A nanobody against a helix-turn-helix protein

The target is an HTH cro/C1-type domain-containing protein from Actinomycetota, or possibly one domain of it. The site is largely helical, with arginines and aspartates surrounding an exposed leucine next to a short loop.

Target sequence: MILVRQEIGDVLRDFRLQKGRTLRQVAGKASVALGYLSEVERGQKEASSEILASVAEALDVPISTIMREVGDRISVLEGLGGFPDVVPDDLVASVEPELSLH

Starting nanobody: QVQLQESGGGLVQPGGSLRLSCAASGFTISDYDMYWVRQAPEKGLEWVSTIDDRGGKVYYKDSVKGRFTVSRDNAKNTLYLQMNSLKPEDAAQYYCAKGDSDDGLFNSSGLGFKYRGQGTQVTVSS

Here is the predicted structure of the unmutated complex.
């Protein structure tokens, strides 16, 4: 079973370590309890949108970058689980050309 | 009690190499994130690298990536920083630091690195 909160926690931890921050430094800057952030990083708590935004700001990492990395990791896990392609070739081939809407 | 002792600093020419050691006691270094940080005179602490407690993945500040290598010897409970191609901007007092525990026990003594050694001086002469 893929637990999204575990992947979010792992990604937040990896960015924190990549930025050279301790858990205490990020928790303090994001105004969250140290123990709460620890549980989020370990996938034991699911962070709200507000908490994710505060932690992302404290890490100086765009939330879009965080979510893209989470998505990439989940995509790998879905492949290991033997999921079929989510868009079969026939479905892709039957889709109308790209919309010109910008 | 938690103690960290840095050594291996010295004077080198630009382009030279040094290997810093961080001997730890009172805890097992592989159980914690460990950090190398440095401080030039009258400047704040600058992060250099992190080695994580899970798989030993190492993260580097961009300006040292490719020149610095972190390793650890668990049998000696010692962390190393191999510094190659040293530049004048690398001159600083170097410290190793212990990260917070992930086991639910938290050090509440404030922001920053509570546990670090006295440091070792790296000087790069032009």

In the starting design, binder Asp33 in CDR1 pairs with target Arg13 and Arg16. In CDR2, Asp52 and Asp53 also pair with target Arg13, and Arg54 with target Asp10, while CDR3 lies near target Thr22 and Arg24. However plausible, all structures and binding effects here are computed, not measured. Each mutant is compared with its parent, the best design so far.

Asp53Tyr, Tyr59His and Leu111Tyr together are predicted to diminish binding. In the parent, Asp53 pairs with target Arg13, Tyr59 hydrogen-bonds to target Asp14 and rests on Leu17 and Gln18, and binder Leu111 only grazes the surface. The mutant cannot be placed reliably, and no single change can be blamed.

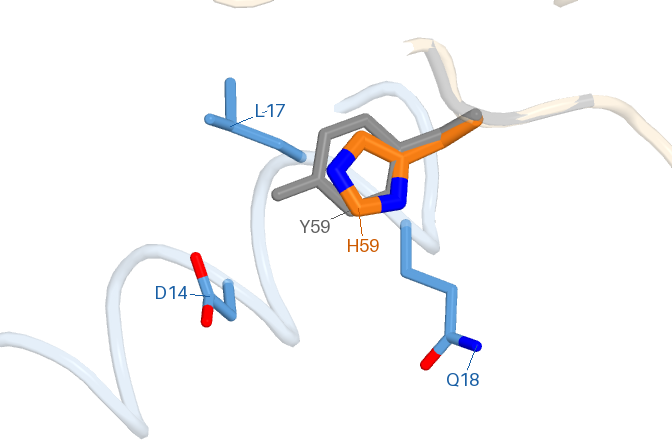
Tyr59His on the parent's pose, with the old side chain gray, the new orange, and target Asp14, Leu17 and Gln18 blue. These views use one predicted model apiece and draw its polar contacts as dashes; the text follows the consensus of the predictions, so the two can differ.

Asp33Glu comes out ahead in the prediction and is carried forward. Glutamate keeps the salt bridges to target Arg13 and Arg16 and the contact with Leu17, although it approaches target Glu41. Binder Asp102 gains contact with target Arg42, while binder Tyr35 and Phe106 lose some packing. The extra methylene may let the carboxylate meet the arginines more comfortably.

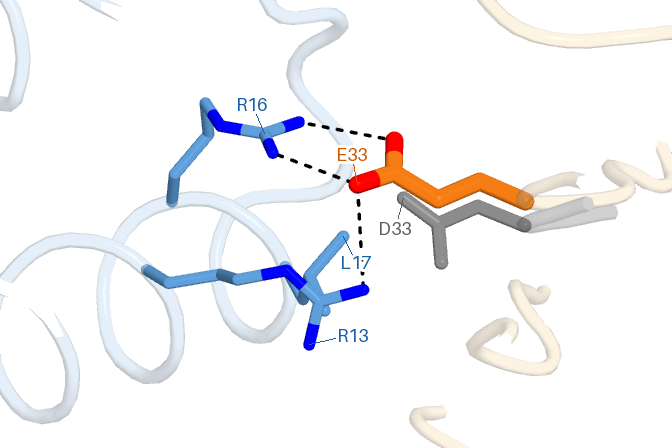
Asp33Glu with target Arg13, Arg16 and Leu17.

Tyr35Ala, Thr50Val and Arg54Ser give a mutant far inferior by the score, with no dependable binding mode. It gives up the ring that lay against target Thr22 and the charge that paired with target Asp10, whereas Thr50 made only light contact. Either loss could contribute.

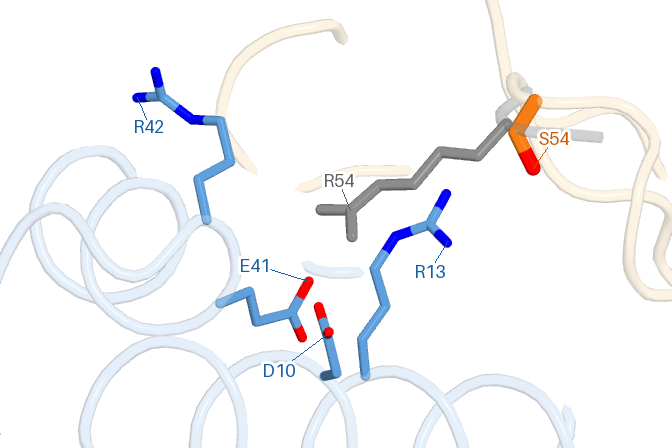
Arg54Ser on the parent's pose, with target Asp10, Arg13, Glu41 and Arg42.

Asn107Asp is computed to be about neutral and is not kept. Neither side chain touches the target steadily, and the accompanying loss of Asp102's packing against target Arg42 has no evident cost.

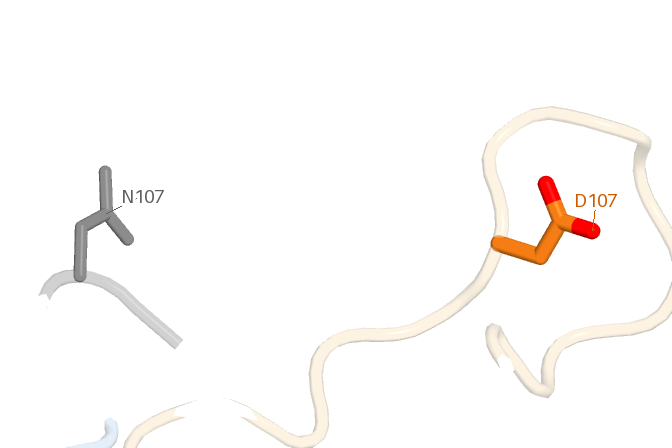
Asn107Asp on the mutant's pose, with no target residue close enough to draw.

Tyr59Glu is expected to hurt greatly. The complex becomes uncertain, plausibly because the change removes the ring covering target Leu17 and Gln18 and brings a negative charge toward target Asp14.

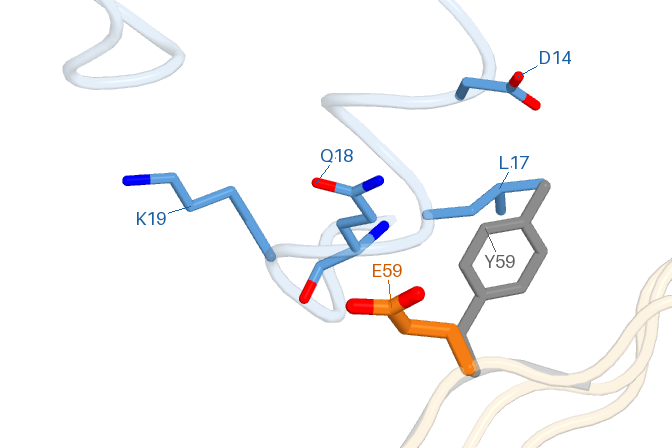
Tyr59Glu on the parent's pose, with target Asp14, Leu17, Gln18 and Lys19.

Glu33Tyr is computed to be strongly unfavorable. No trustworthy arrangement emerges, probably because a bulky neutral ring cannot replace a carboxylate shared by target Arg13 and Arg16.

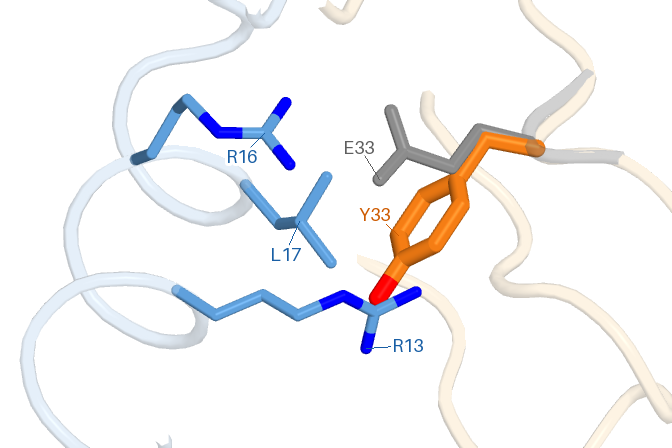
Glu33Tyr on the parent's pose, with target Arg13, Arg16 and Leu17.

With Lys57His, Asp100Met and Ser109Tyr, the mutant comes out far behind in the prediction and has no clear placement. In the parent, Lys57 only brushes target Asp14, and Asp100 and Ser109 skim the region of target Arg24. Such light contacts do not explain the result, though complementary charges may matter at a distance.

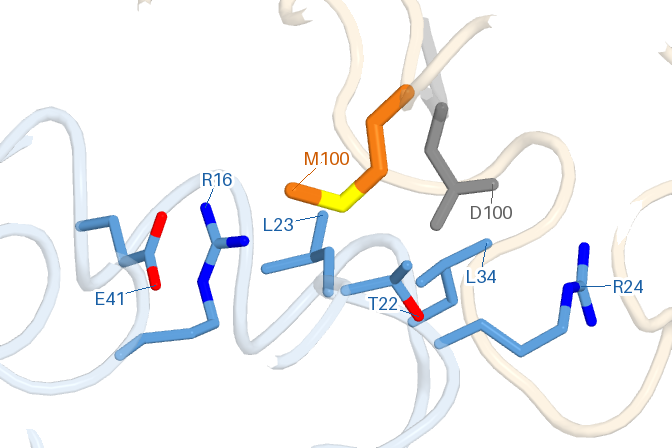
Asp100Met on the parent's pose, with target Arg16, Thr22, Leu23, Arg24, Leu34 and Glu41.

Asp102Leu with Ser109Asp leaves predicted binding about level, and the parent stays. Neither new residue makes a lasting contact. The salt bridge from Asp102 to target Arg42 disappears, so it seems dispensable, unless Asp109 compensates.

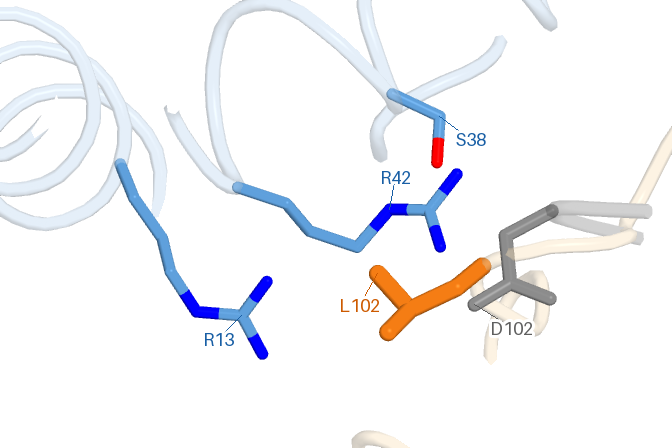
Asp102Leu with target Arg13, Ser38 and Arg42.

Tyr59Asn is predicted to diminish binding sharply, leaving the nanobody's position in doubt. Asparagine is neutral, so repulsion by target Asp14 cannot be the whole explanation at this position. Like glutamate, it lacks tyrosine's reach and the broad face that lies on target Leu17 and Gln18.

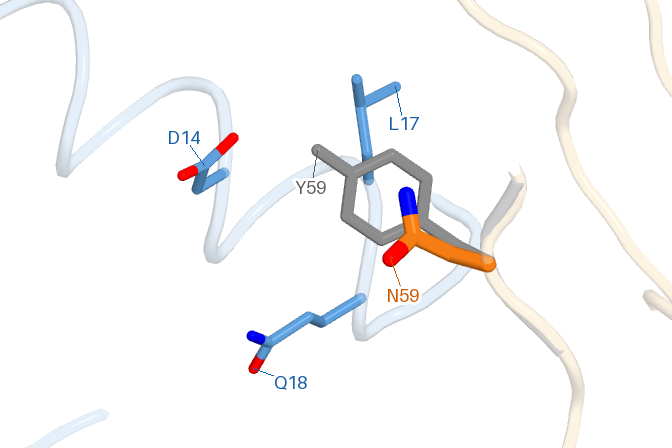
Tyr59Asn on the parent's pose, with target Asp14, Leu17 and Gln18.

Asp102Glu roughly ties with the parent by the score and is set aside. The longer acid retains the salt bridge to target Arg42 without the packing, again suggesting a tolerant position.

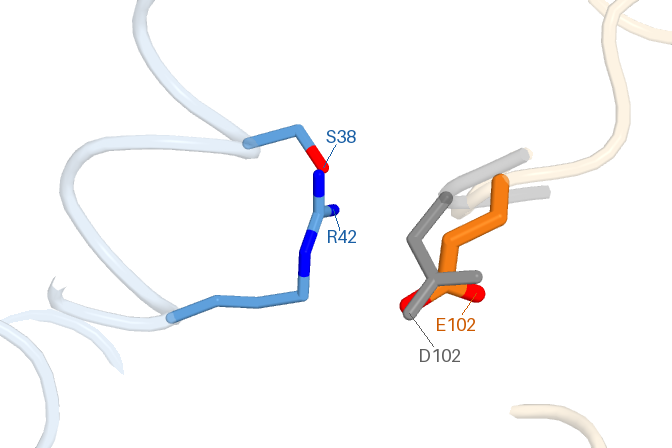
Asp102Glu with target Ser38 and Arg42.

Glu33Met is far inferior by the score, and its complex is poorly defined. Methionine is flexible and close to glutamate in size, but cannot form salt bridges with target Arg13 and Arg16. Taken with the tyrosine result, this points to charge as the requirement.

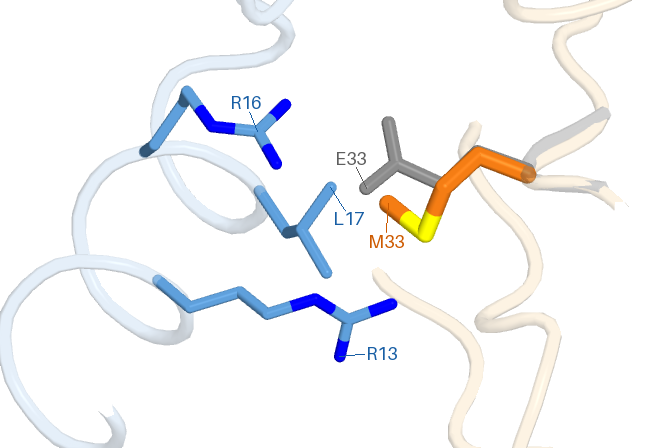
Glu33Met on the parent's pose, with target Arg13, Arg16 and Leu17.

Gly55Arg, Ser101Asp and Asn107Asp together are predicted to boost binding, and all are kept. None of the old residues held a steady contact. Now Arg55 pairs with target Asp14, Asp101 grazes target Arg24 and Leu34, and Asp107 remains free. The nanobody shifts, bringing Asp52 against target Leu17 and parting Asp102 from target Arg42. Better charge matching is a plausible cause, but no one change can be credited.

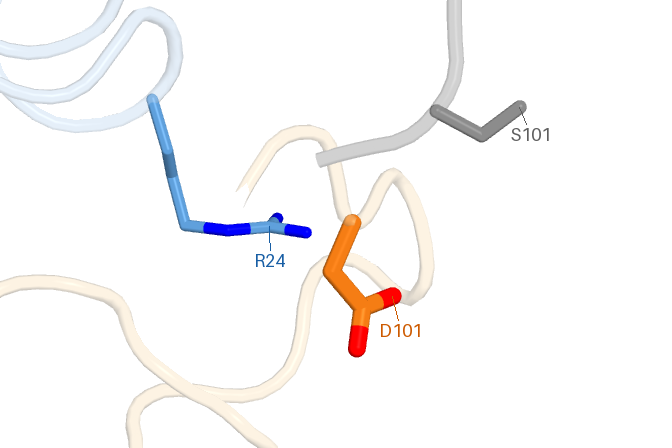
Ser101Asp on the mutant's pose, with target Arg24.

Tyr35Leu with Arg55Thr is superior by the score and becomes the parent. Leucine only skims target Thr22, where tyrosine packed, and binder Trp47 loses contact with target Lys19. Threonine gives up the salt bridge to target Asp14, but binder Lys57 takes it over. That exchange may explain why the arginine can be spared, though the contacts do not clearly explain the gain.

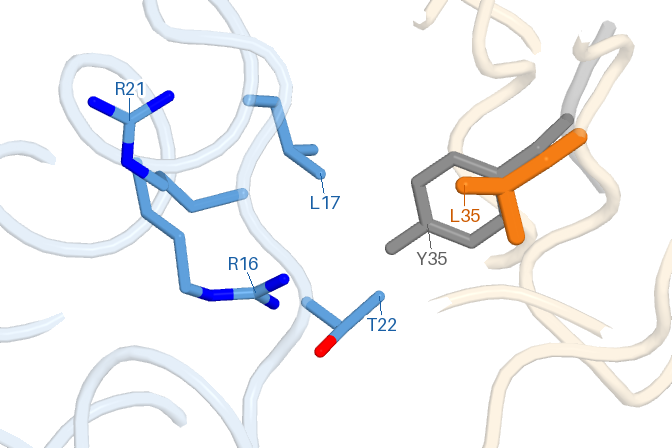
Tyr35Leu with target Arg16, Leu17, Arg21 and Thr22.

Leu35Tyr with Asp53Tyr is expected to hurt. Packing against target Thr22 returns, but Tyr53 makes only glancing contact with target Arg13. The lost salt bridge is a likely cost, although the restored Tyr35 may share responsibility.

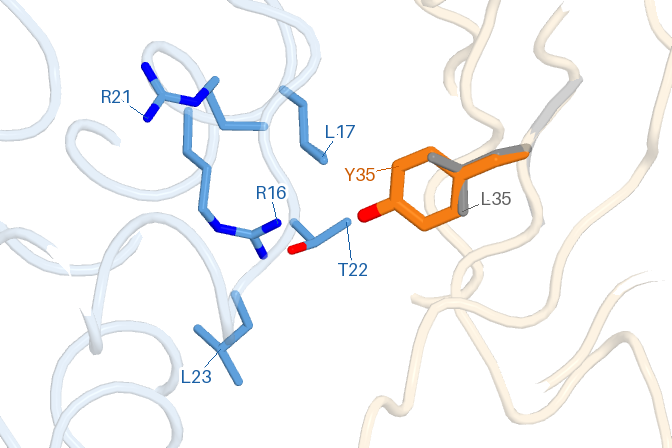
Leu35Tyr with target Arg16, Leu17, Arg21, Thr22 and Leu23.

The combination of Thr55Arg, Phe106Gly and Gly112Tyr is computed to be highly unfavorable. Arg55 regains target Asp14 at the expense of binder Lys57 and sits near the like charge of target Arg73. Gly106 lacks the ring that covered target Thr22, and Tyr112 finds no steady partner. Lost packing, repulsion and altered loop flexibility could all contribute.

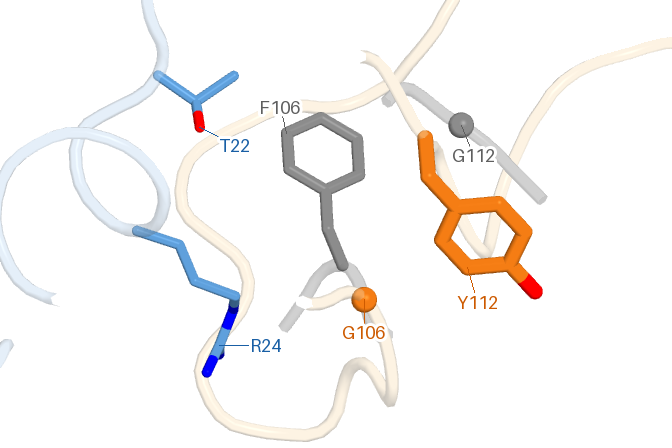
Phe106Gly and Gly112Tyr with target Thr22 and Arg24.

Asp102Leu with Leu111Arg comes out behind in the prediction. Leu102 gains packing and a backbone hydrogen bond at target Thr22, where the aspartate had no stable contact. Arg111, however, loses leucine's hold on target Thr22 and Gln25. Added positive charge may also suit this arginine-rich surface poorly.

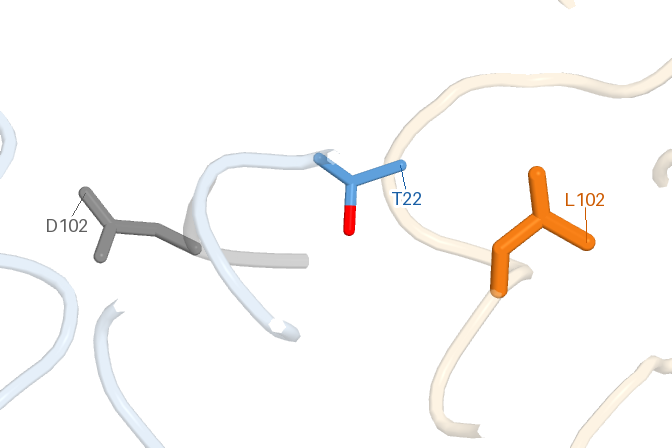
Asp102Leu on the mutant's pose, with target Thr22.

Asp53Tyr with Val58Thr is predicted to diminish binding greatly. The salt bridge to target Arg13 again gives way to a faint touch, while position 58 has no steady contact before or after. Every mutant carrying Asp53Tyr falls behind, which implicates the lost acid, although the change is never made alone.

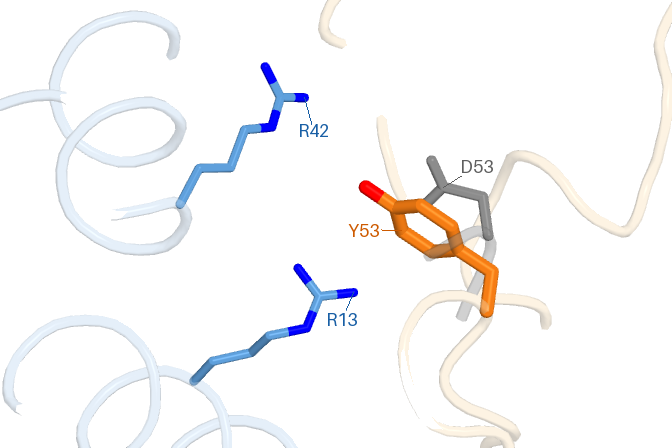
Asp53Tyr with target Arg13 and Arg42.

The best design overall carries Asp33Glu, Tyr35Leu, Gly55Thr, Ser101Asp and Asn107Asp. It is far superior to the start by the score, and its interface is predicted with confidence.

Final nanobody: QVQLQESGGGLVQPGGSLRLSCAASGFTISDYEMLWVRQAPEKGLEWVSTIDDRTGKVYYKDSVKGRFTVSRDNAKNTLYLQMNSLKPEDAAQYYCAKGDDDDGLFDSSGLGFKYRGQGTQVTVSS

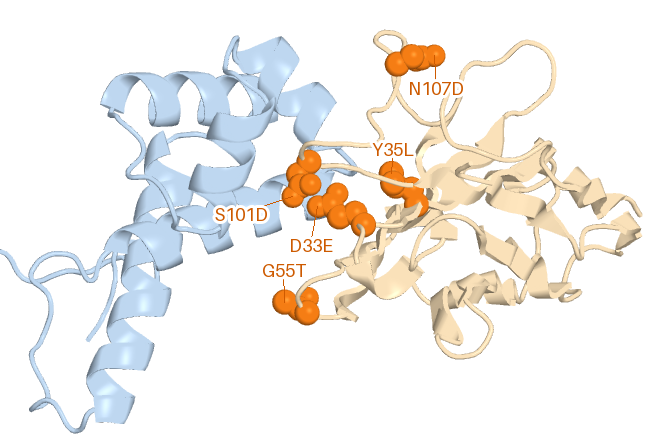
The final complex, with the target pale blue, the binder pale orange and side chains that differ from the start as orange spheres.

The predictions favor a binder that meets target Arg13 and Arg16 with acids. The clearest case is position 33, where glutamate is preferred to aspartate, while Asp52 and Asp53 complete the cluster around target Arg13. The target's own acids are met by bases, with Arg54 facing Asp10 and Lys57 facing Asp14, though neither is tested in isolation.

The favored packing comes from binder Tyr59 over target Leu17 and Gln18 and, less certainly, from Phe106 and Leu111 around target Thr22. Binder positions 102 and 107 appear tolerant. The changes to avoid, by these predictions, are a neutral residue at 33, a smaller polar residue at 59, and probably tyrosine at 53 or loss of the hydrophobic side chains at 106 and 111.